The target was an acyltransferase from Salinibacter ruber.

Target sequence: MRLHKINIPKNPWKISIGDNTYIDDQTVLLATGKKSDNFKIKIGSRCGFNRFTMIDAAERVKIEDEVRVGPLCYITDHDHGNQIGQPVHAQSLVCEPVHIGKDVWVGAGTTILKGVEIGDKSVVGAGAVVTESIPAASIVAGVPARVIGKRK

Starting minibinder sequence: SDDEDDKNQVQVIDFSKAGKKLAKKKLGKDYKKMSEKEFKKKLEEHIDEMARDVIKDSYPGYTDKDIKEKPNLVELMRKLIRNQRRRLLQ

Backbone model:
């Protein structure tokens, strides 16, 4: 038997995970940002997260039940401000919550950016960069991701 | 960007030690013959001790007071252990 190594570098008490959710080797769950009474990362039940996927939450990433996430994915709810007049690294974080609905499949190597809501039962193609919210039961792909079909 | 920081390096949570301790000290030599129902029952009897052990192994800078004051941390570790229970027998 091999128990997996999971990386939770900071604030593990800001992370909640449902029953029967599997988190594979070298997955990173990173909770940062301002103090809050809420979980920063909240993952439902019967989900699966494959190797080397990272959830990088400063405010809130919520993932509903029955979600599958392929390897090498990056899910983030924040970015730096980018106004001219100060270096980007010196600007405060801009946070917008991420929500992934029930029964969503996220293909390997996908990036999901701040503020994105992925509707229930959607499928995100491998290598996609999701910059805008996706309606339920959609099949999306590409950089940036676009709807290319509907789930039957 | 800093909600709080205890000067930690990157923390890797490794369940192998707790799994070996459970098998060796609580389940006996032939734990592979144990039914899934029996294993789940034994796991639940020891789940709090296992969760505490994993926390101490993973976050050596956390005191007993820190752990007691953060019940969500213990709950997270219980869930991670339960969710991997089938692998504890492999």
């Amino acid at each position: 038997m091999r128990l997996h190594k999971i990386n939770i570098p900071k604030n593990p008490w800001k992370i909640s995970i449902g029953d029967n959710t599997y988190i594979d080797d070298q997955t990173v769950l990173l909770a940062t940002g301002k103090k809050s009474d809420n979980f920063k990362i909240k993952i439902g039940s019967r989900c699966g997260f494959n190797r080397f996927t990272m959830i990088d939450a400063a405010e809130r990433v919520k993932i509903e039940d029955e979600v599958r996430v392929g390897p090498l994915c990056y899910i983030t709810d924040h970015d730096h401000g980018n106004q001219i007049g100060q270096p980007v690294h010196a600007q405060s974080l801009v946070c917008e919550p991420v929500h992934i609905g029930k029964d969503v499949w996220v293909g390997a190597g996908t990036t999901i950016l701040k503020g994105v809501e992925i509707g229930d039962k959607s499928v995100v193609g491998a290598g996609a960069v999701v910059t805008e919210s996706i309606p339920a039961a959609s099949i999306v792909a590409g950089v940036p991701a676009r709807v290319i079909g509907k789930r039957k | 960007s800093d909600d709080e920081d205890d000067k930690n390096q990157v923390q890797v949570i490794d369940f192998s030690k707790a799994g070996k301790k459970l098998a060796k000290k609580k389940l006996g030599k032939d734990y592979k013959k144990m039914s899934e129902k029996e294993f789940k029952k034994k796991l639940e009897e020891h789940i709090d001790e296992m969760a505490r052990d994993v926390i101490k192994d993973s976050y050596p800078g956390y005191t007993d007071k820190d752990i007691k004051e953060k019940p969500n941390l213990v709950e997270l570790m219980r869930k991670l252990i339960r969710n991997q229970r089938r692998r504890l027998l492999q």

Every structure and outcome here reflects a computed prediction of the interface, not a laboratory measurement.

The first variant gave the binder aspartate in place of Glu4, glutamate in place of Ile13 and glutamine in place of Asp14. Glu4 had touched target Asn11; in the binder's strand, Ile13 had paired backbones with target Ile6 and lain against Ile8, while Asp14 had met target Lys5. Predicted affinity decreased. Gln14 kept its contact, but Asp4 made only faint ones and Glu13 none that lasted. A charge beside hydrophobic Ile8 may have disturbed the pairing, though no edit was tested alone.

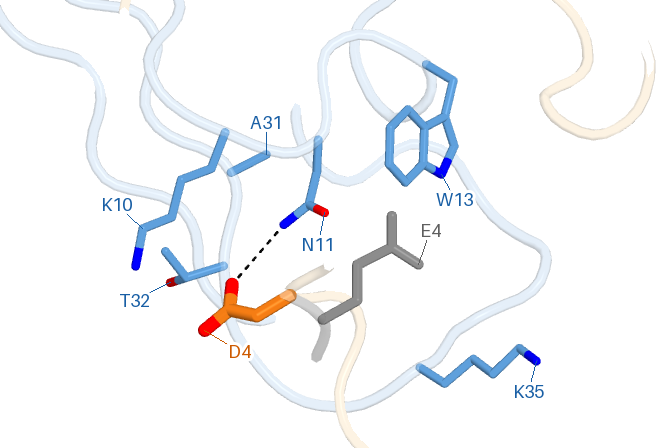
Aspartate (orange) in place of binder Glu4 (gray), with target residues including Lys10, Asn11 and Trp13 in blue. Only one of the repeated predictions is pictured each time, with dashes for its possible hydrogen bonds; only those that persist from model to model count as bonds in the text.

Next came histidine in place of Lys70, a binder loop residue resting against target Trp13. This variant was predicted to bind better and became the running best. His70 stayed against Trp13, and binder Gln84 gained contact with target Ile6 and a hydrogen bond to the Ile23 backbone. A compact ring may have suited the indole better than a flexible, charged chain.

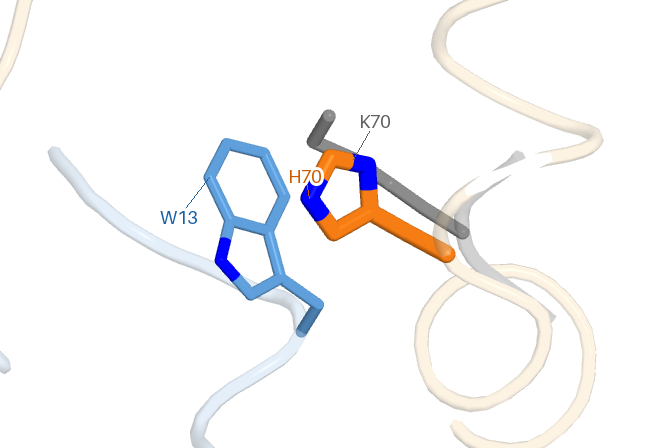
Histidine in place of binder Lys70, beside target Trp13.

With His70 carried forward, isoleucine was tried in place of Tyr59, a loop residue that had hydrogen-bonded to the target's Ile8 backbone and leaned on Pro12. Predicted affinity was lower. Ile59 merely grazed Pro12 and made no such bond, probably for want of tyrosine's reach and hydroxyl.

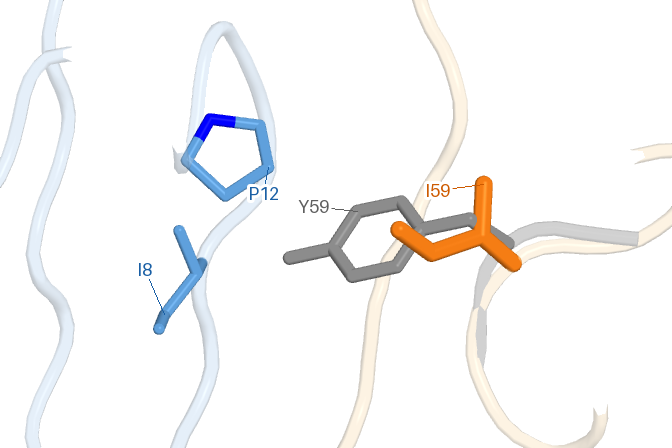
Isoleucine in place of binder Tyr59, with target Ile8 and Pro12.

Another variant combined serine in place of Asp6, alanine in place of Val10 and methionine in place of Tyr59. On the target, Asp6 had touched Lys10 and Asn11, Val10 had met Pro9, and Tyr59 had engaged Ile8 and Pro12. The combination was inferior by the score. Ser6 lost steady contact, Ala10 only brushed Pro9, and Met59 kept Pro12 without the hydrogen bond. Any of these losses could have mattered.

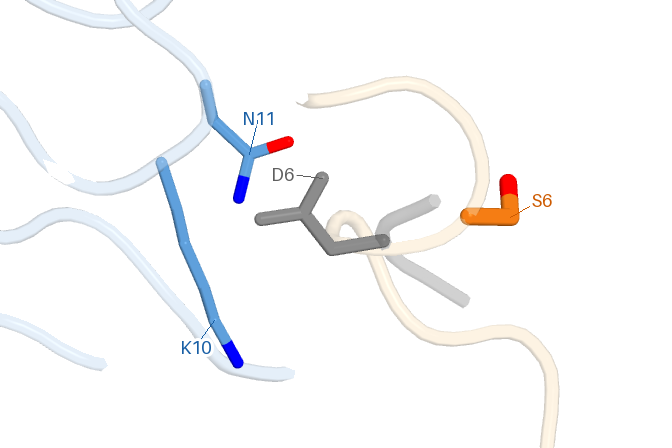
Serine in place of binder Asp6, with target Lys10 and Asn11.

Aspartate in place of Asn8 altered a binder loop residue that had skimmed target Pro9 and Lys10. Predicted affinity was essentially unchanged, and the edit was not kept. Asp8 had no lasting contact, suggesting that this position contributed little.

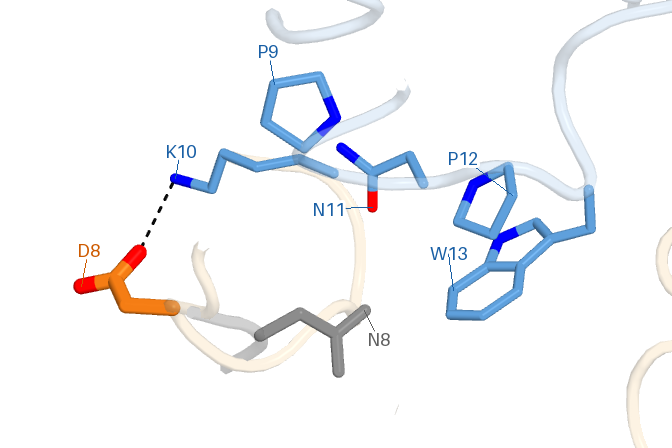
Aspartate in place of binder Asn8, with target Pro9 through Trp13.

Tryptophan was then put in place of Tyr62, a loop residue lying against target Pro12 and Trp13. Predicted affinity decreased sharply. Trp62 retained only Trp13, so the larger ring may have fitted this stretch of target loop poorly.

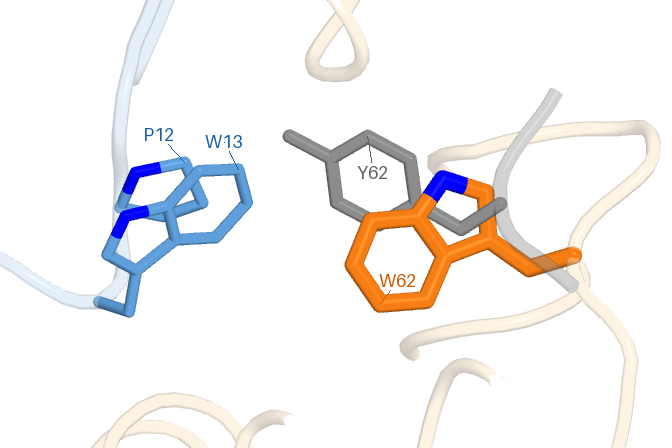
Tryptophan in place of binder Tyr62, with target Pro12 and Trp13.

In the binder's fourth helix, tryptophan went in place of Leu80, which had lightly touched target Ile6, Ile8, Ile17 and Ile23. The variant was predicted to bind far worse. Trp80 pressed against target His4, Ile6 and Ile23, but binder Phe15 and Gln84 both lost contact with Ile6. The bulky ring probably made its contacts at its neighbors' expense.

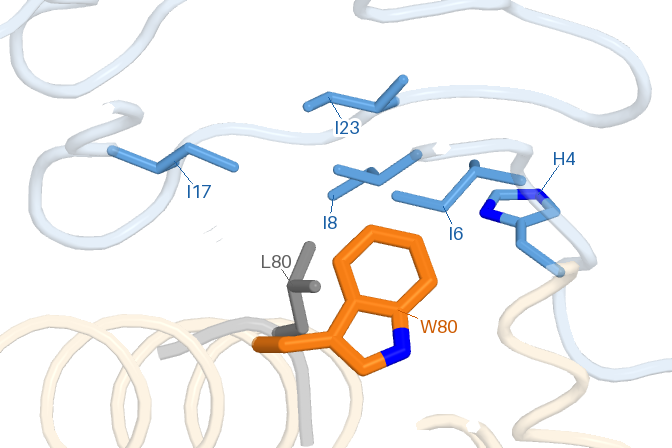
Tryptophan in place of binder Leu80, with target His4, Ile6, Ile8, Ile17 and Ile23.

Aspartate in place of Leu80 changed the residue facing those same isoleucines. Predicted affinity was much lower, and the binder could not be placed reliably on the target. Burying a carboxylate among hydrocarbon side chains is costly, which was the likely cause.

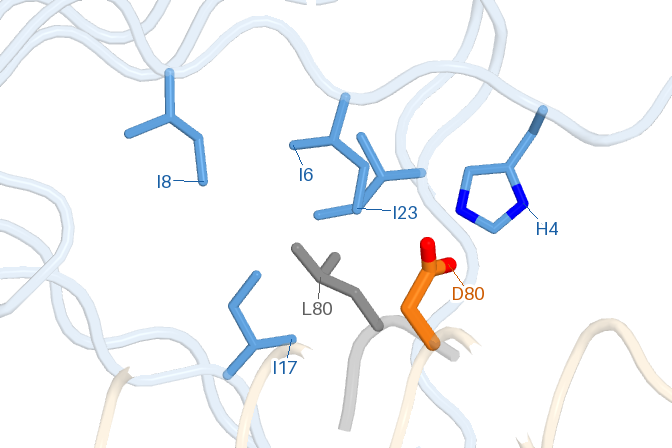
Aspartate in place of binder Leu80, with target Ile6, Ile8, Ile17 and Ile23.

Tyrosine in place of His70 revisited the loop position against target Trp13. This variant was far inferior by the score. Tyr70 still touched Trp13, so the contacts did not explain the drop. Taken with lysine and histidine, the result suggested that ring size mattered and that aromatic character alone was insufficient.

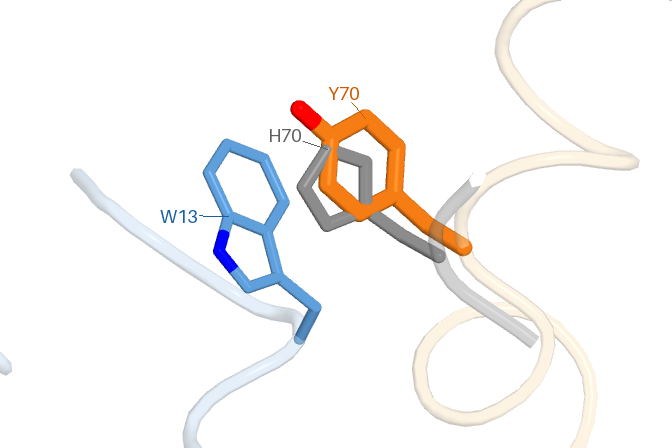
Tyrosine in place of binder His70, beside target Trp13.

Glutamine was tried in place of Arg87 in the fourth helix. The arginine had lain against target His4, hydrogen-bonded to Tyr22 and the Ile23 backbone, and formed salt bridges with Asp24 and Asp25. The variant was predicted to bind worse. Gln87 kept the Tyr22 bond and touched target Leu3, but gave up the other interactions, possibly because a small amide covered too little of this surface.

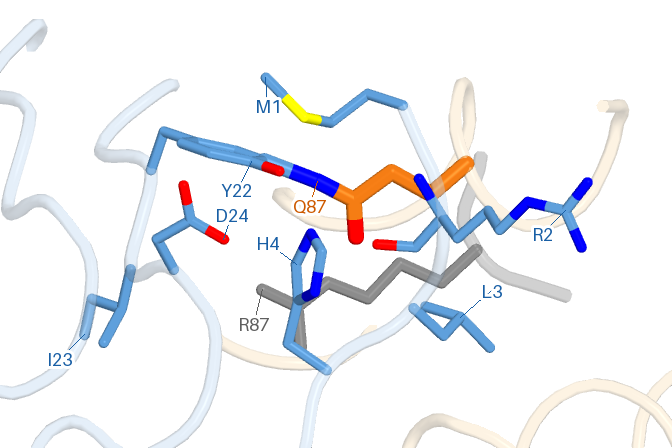
Glutamine in place of binder Arg87, with target Leu3, His4, Tyr22 and Asp24.

The next variant carried serine in place of Asp3, glutamate in place of Asp14 and tyrosine in place of Asn83. Asp3 had formed a salt bridge with target Lys10, and Asp14 had touched target Lys5. From the fourth helix, Asn83 had hydrogen-bonded to the target backbone at Gly18, Asn20 and Thr21. Predicted affinity decreased greatly. No dependable binding arrangement emerged; losing the asparagine's bonds was a plausible cause, but the edits could not be separated.

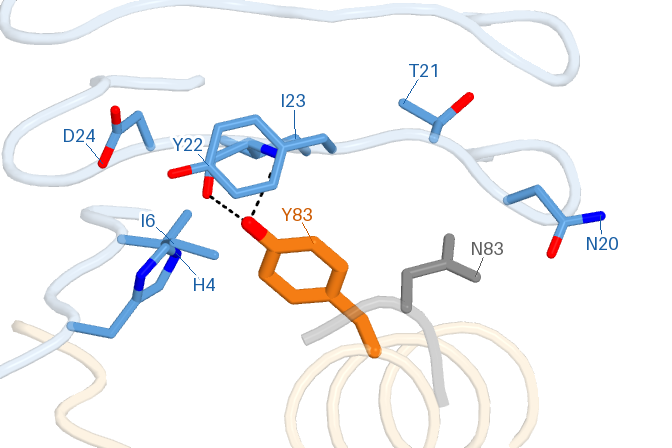
Tyrosine in place of binder Asn83, with target Asn20, Thr21, Tyr22 and Ile23.

Leucine in place of Asn83 changed that backbone-binding residue alone. Predicted affinity was far lower. Leu83 touched target Thr21 but made none of the hydrogen bonds. Since leucine is close to asparagine in size, the missing amide was probably responsible.

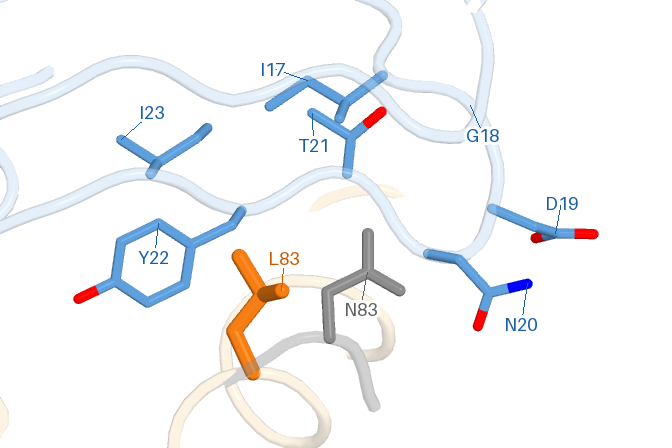
Leucine in place of binder Asn83, with target Ile17 through Ile23.

Tyrosine went in place of Arg87, the partner of target His4 and of Tyr22 through Asp25. The variant was predicted to bind about equally well, and arginine stayed. Tyr87 lay against His4 and Tyr22 and hydrogen-bonded to the latter. A broad, flat side chain could apparently serve here without salt bridges.

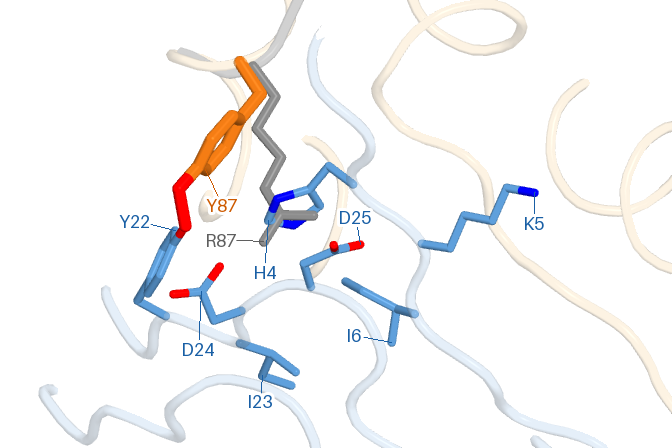
Tyrosine in place of binder Arg87, with target His4, Tyr22, Asp24 and Asp25.

Asparagine in place of Asp6, tryptophan in place of Asp14 and phenylalanine in place of Arg87 came together. The old residues had touched, respectively, target Lys10 and Asn11, Lys5, and the patch around His4 and Tyr22. Predicted affinity remained about level, and the edits were set aside. Asn6 and Trp14 made only glancing contacts, while Phe87 rested on target Arg2 and His4. This fitted a preference for a flat group beside His4, although gains and losses might have canceled.

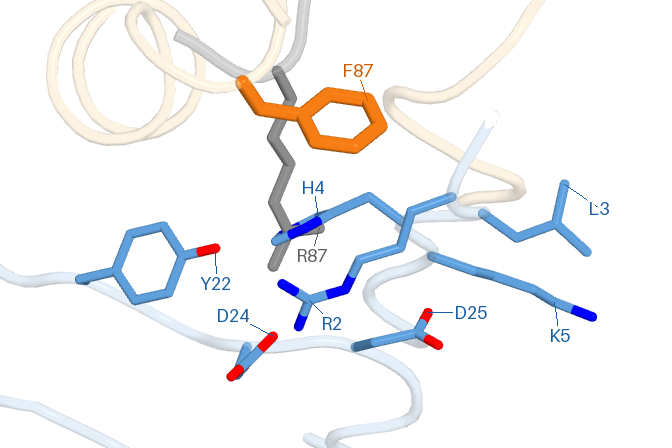
Phenylalanine in place of binder Arg87, with target Arg2, His4 and Tyr22.

Glutamine in place of Asn83 lengthened the side chain that had bonded to target Gly18, Asn20 and Thr21. Predicted affinity decreased. Gln83 shifted to target Tyr22 and Ile23, bonding to the latter's backbone. The extra methylene seemingly carried the amide past the loop that asparagine matched.

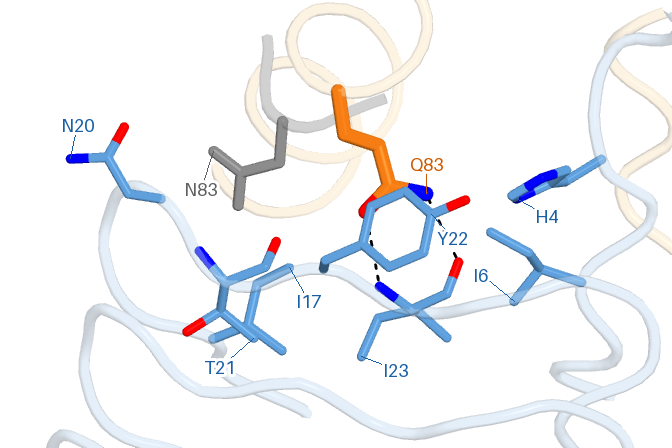
Glutamine in place of binder Asn83, with target Asn20 through Ile23.

Valine was tried in place of Leu80, which had rested lightly on the target's isoleucine cluster. The variant was inferior by the score. Val80 still grazed target Ile6 and Ile17 but no longer reached Ile8 or Ile23. Shorter reach and a weaker preference for helices may both have counted against it.

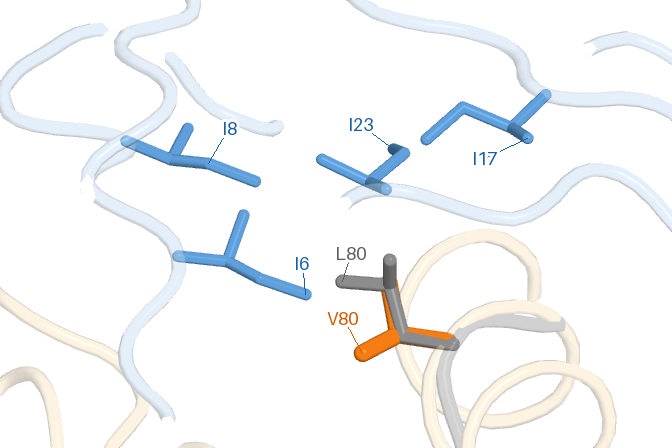
Valine in place of binder Leu80, with target Ile6, Ile8, Ile17 and Ile23.

Another variant had histidine in place of Gln11, aspartate in place of Ser16 and histidine in place of Gln84. Gln11 had brushed target Asn7 through Pro9, and Ser16 target His4; Gln84 had touched target Ile6 and Tyr22 and bonded to the Ile23 backbone. Predicted affinity increased, and all three edits entered the running best. His11 hydrogen-bonded to the target backbone at Ile8 and Pro9, Asp16 skimmed target Arg2 through His4, and His84 lay against target Tyr22 and Ile23, keeping the backbone bond. Firmer backbone pairing, an acid near Arg2 or ring packing could each have helped.

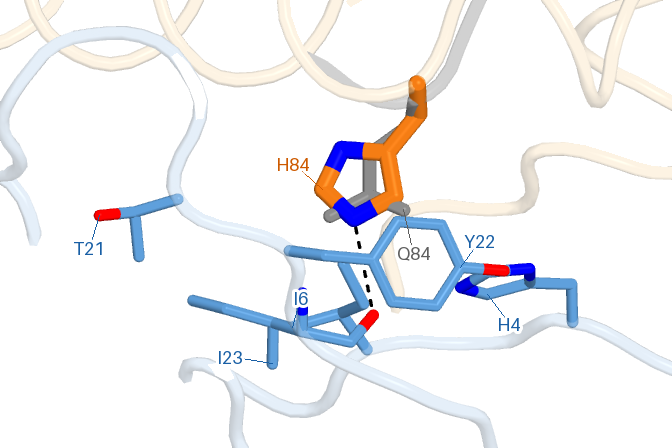
Histidine in place of binder Gln84, with target Ile6, Tyr22 and Ile23.

On that background, valine went in place of Ala18, a residue of the binder's first helix with no persistent target contact. Predicted affinity was higher, and the edit was kept. Val18 made no steady contact either, so the interface offered no explanation; an effect on the binder's own packing was possible.

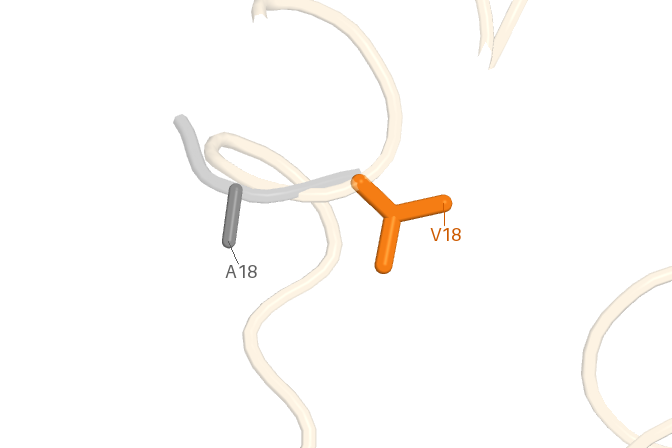
Valine in place of binder Ala18, with no target residue near enough to show.

This variant was the best overall, carrying His11, Asp16, Val18, His70 and His84. It had a confidently modelled interface and was predicted to bind far better than the starting design.

Final sequence: SDDEDDKNQVHVIDFDKVGKKLAKKKLGKDYKKMSEKEFKKKLEEHIDEMARDVIKDSYPGYTDKDIKEHPNLVELMRKLIRNHRRRLLQ

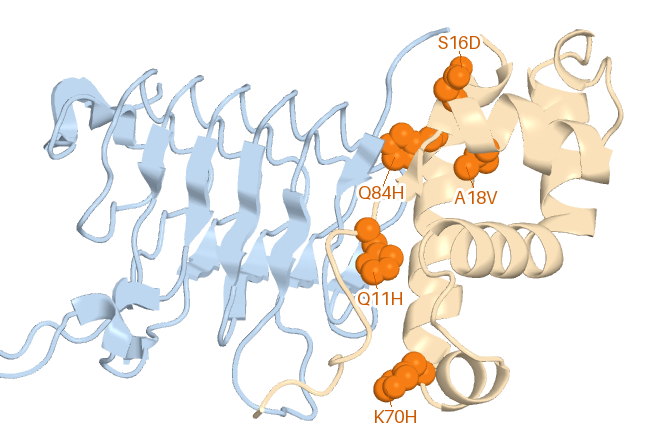
The final complex, with the target pale blue, the binder pale orange and side chains changed from the start as orange spheres.

The predictions favored a binder that satisfied this target's exposed backbone. In the final design, binder His11, Ile13 and Phe15 paired backbones with target Ile8, Ile6 and His4. Binder Tyr59 and His84 added further bonds to the target backbone, and the short amide of Asn83 engaged the target loop from Gly18 to Thr21.

They also favored closely sized side chains: binder Leu80 over the target's isoleucines, Tyr62 against target Pro12 and Trp13, and His70 beside the same tryptophan. Binder position 87 accepted arginine or an aromatic ring against target His4, and valine was preferred to alanine at position 18. The changes to avoid in the binder were larger rings at 62 or 70, an acidic, bulkier or shorter residue at 80, a nonpolar or longer one at 83, glutamine at 87, loss of the Tyr59 hydrogen bond and, less certainly, a charge at 13.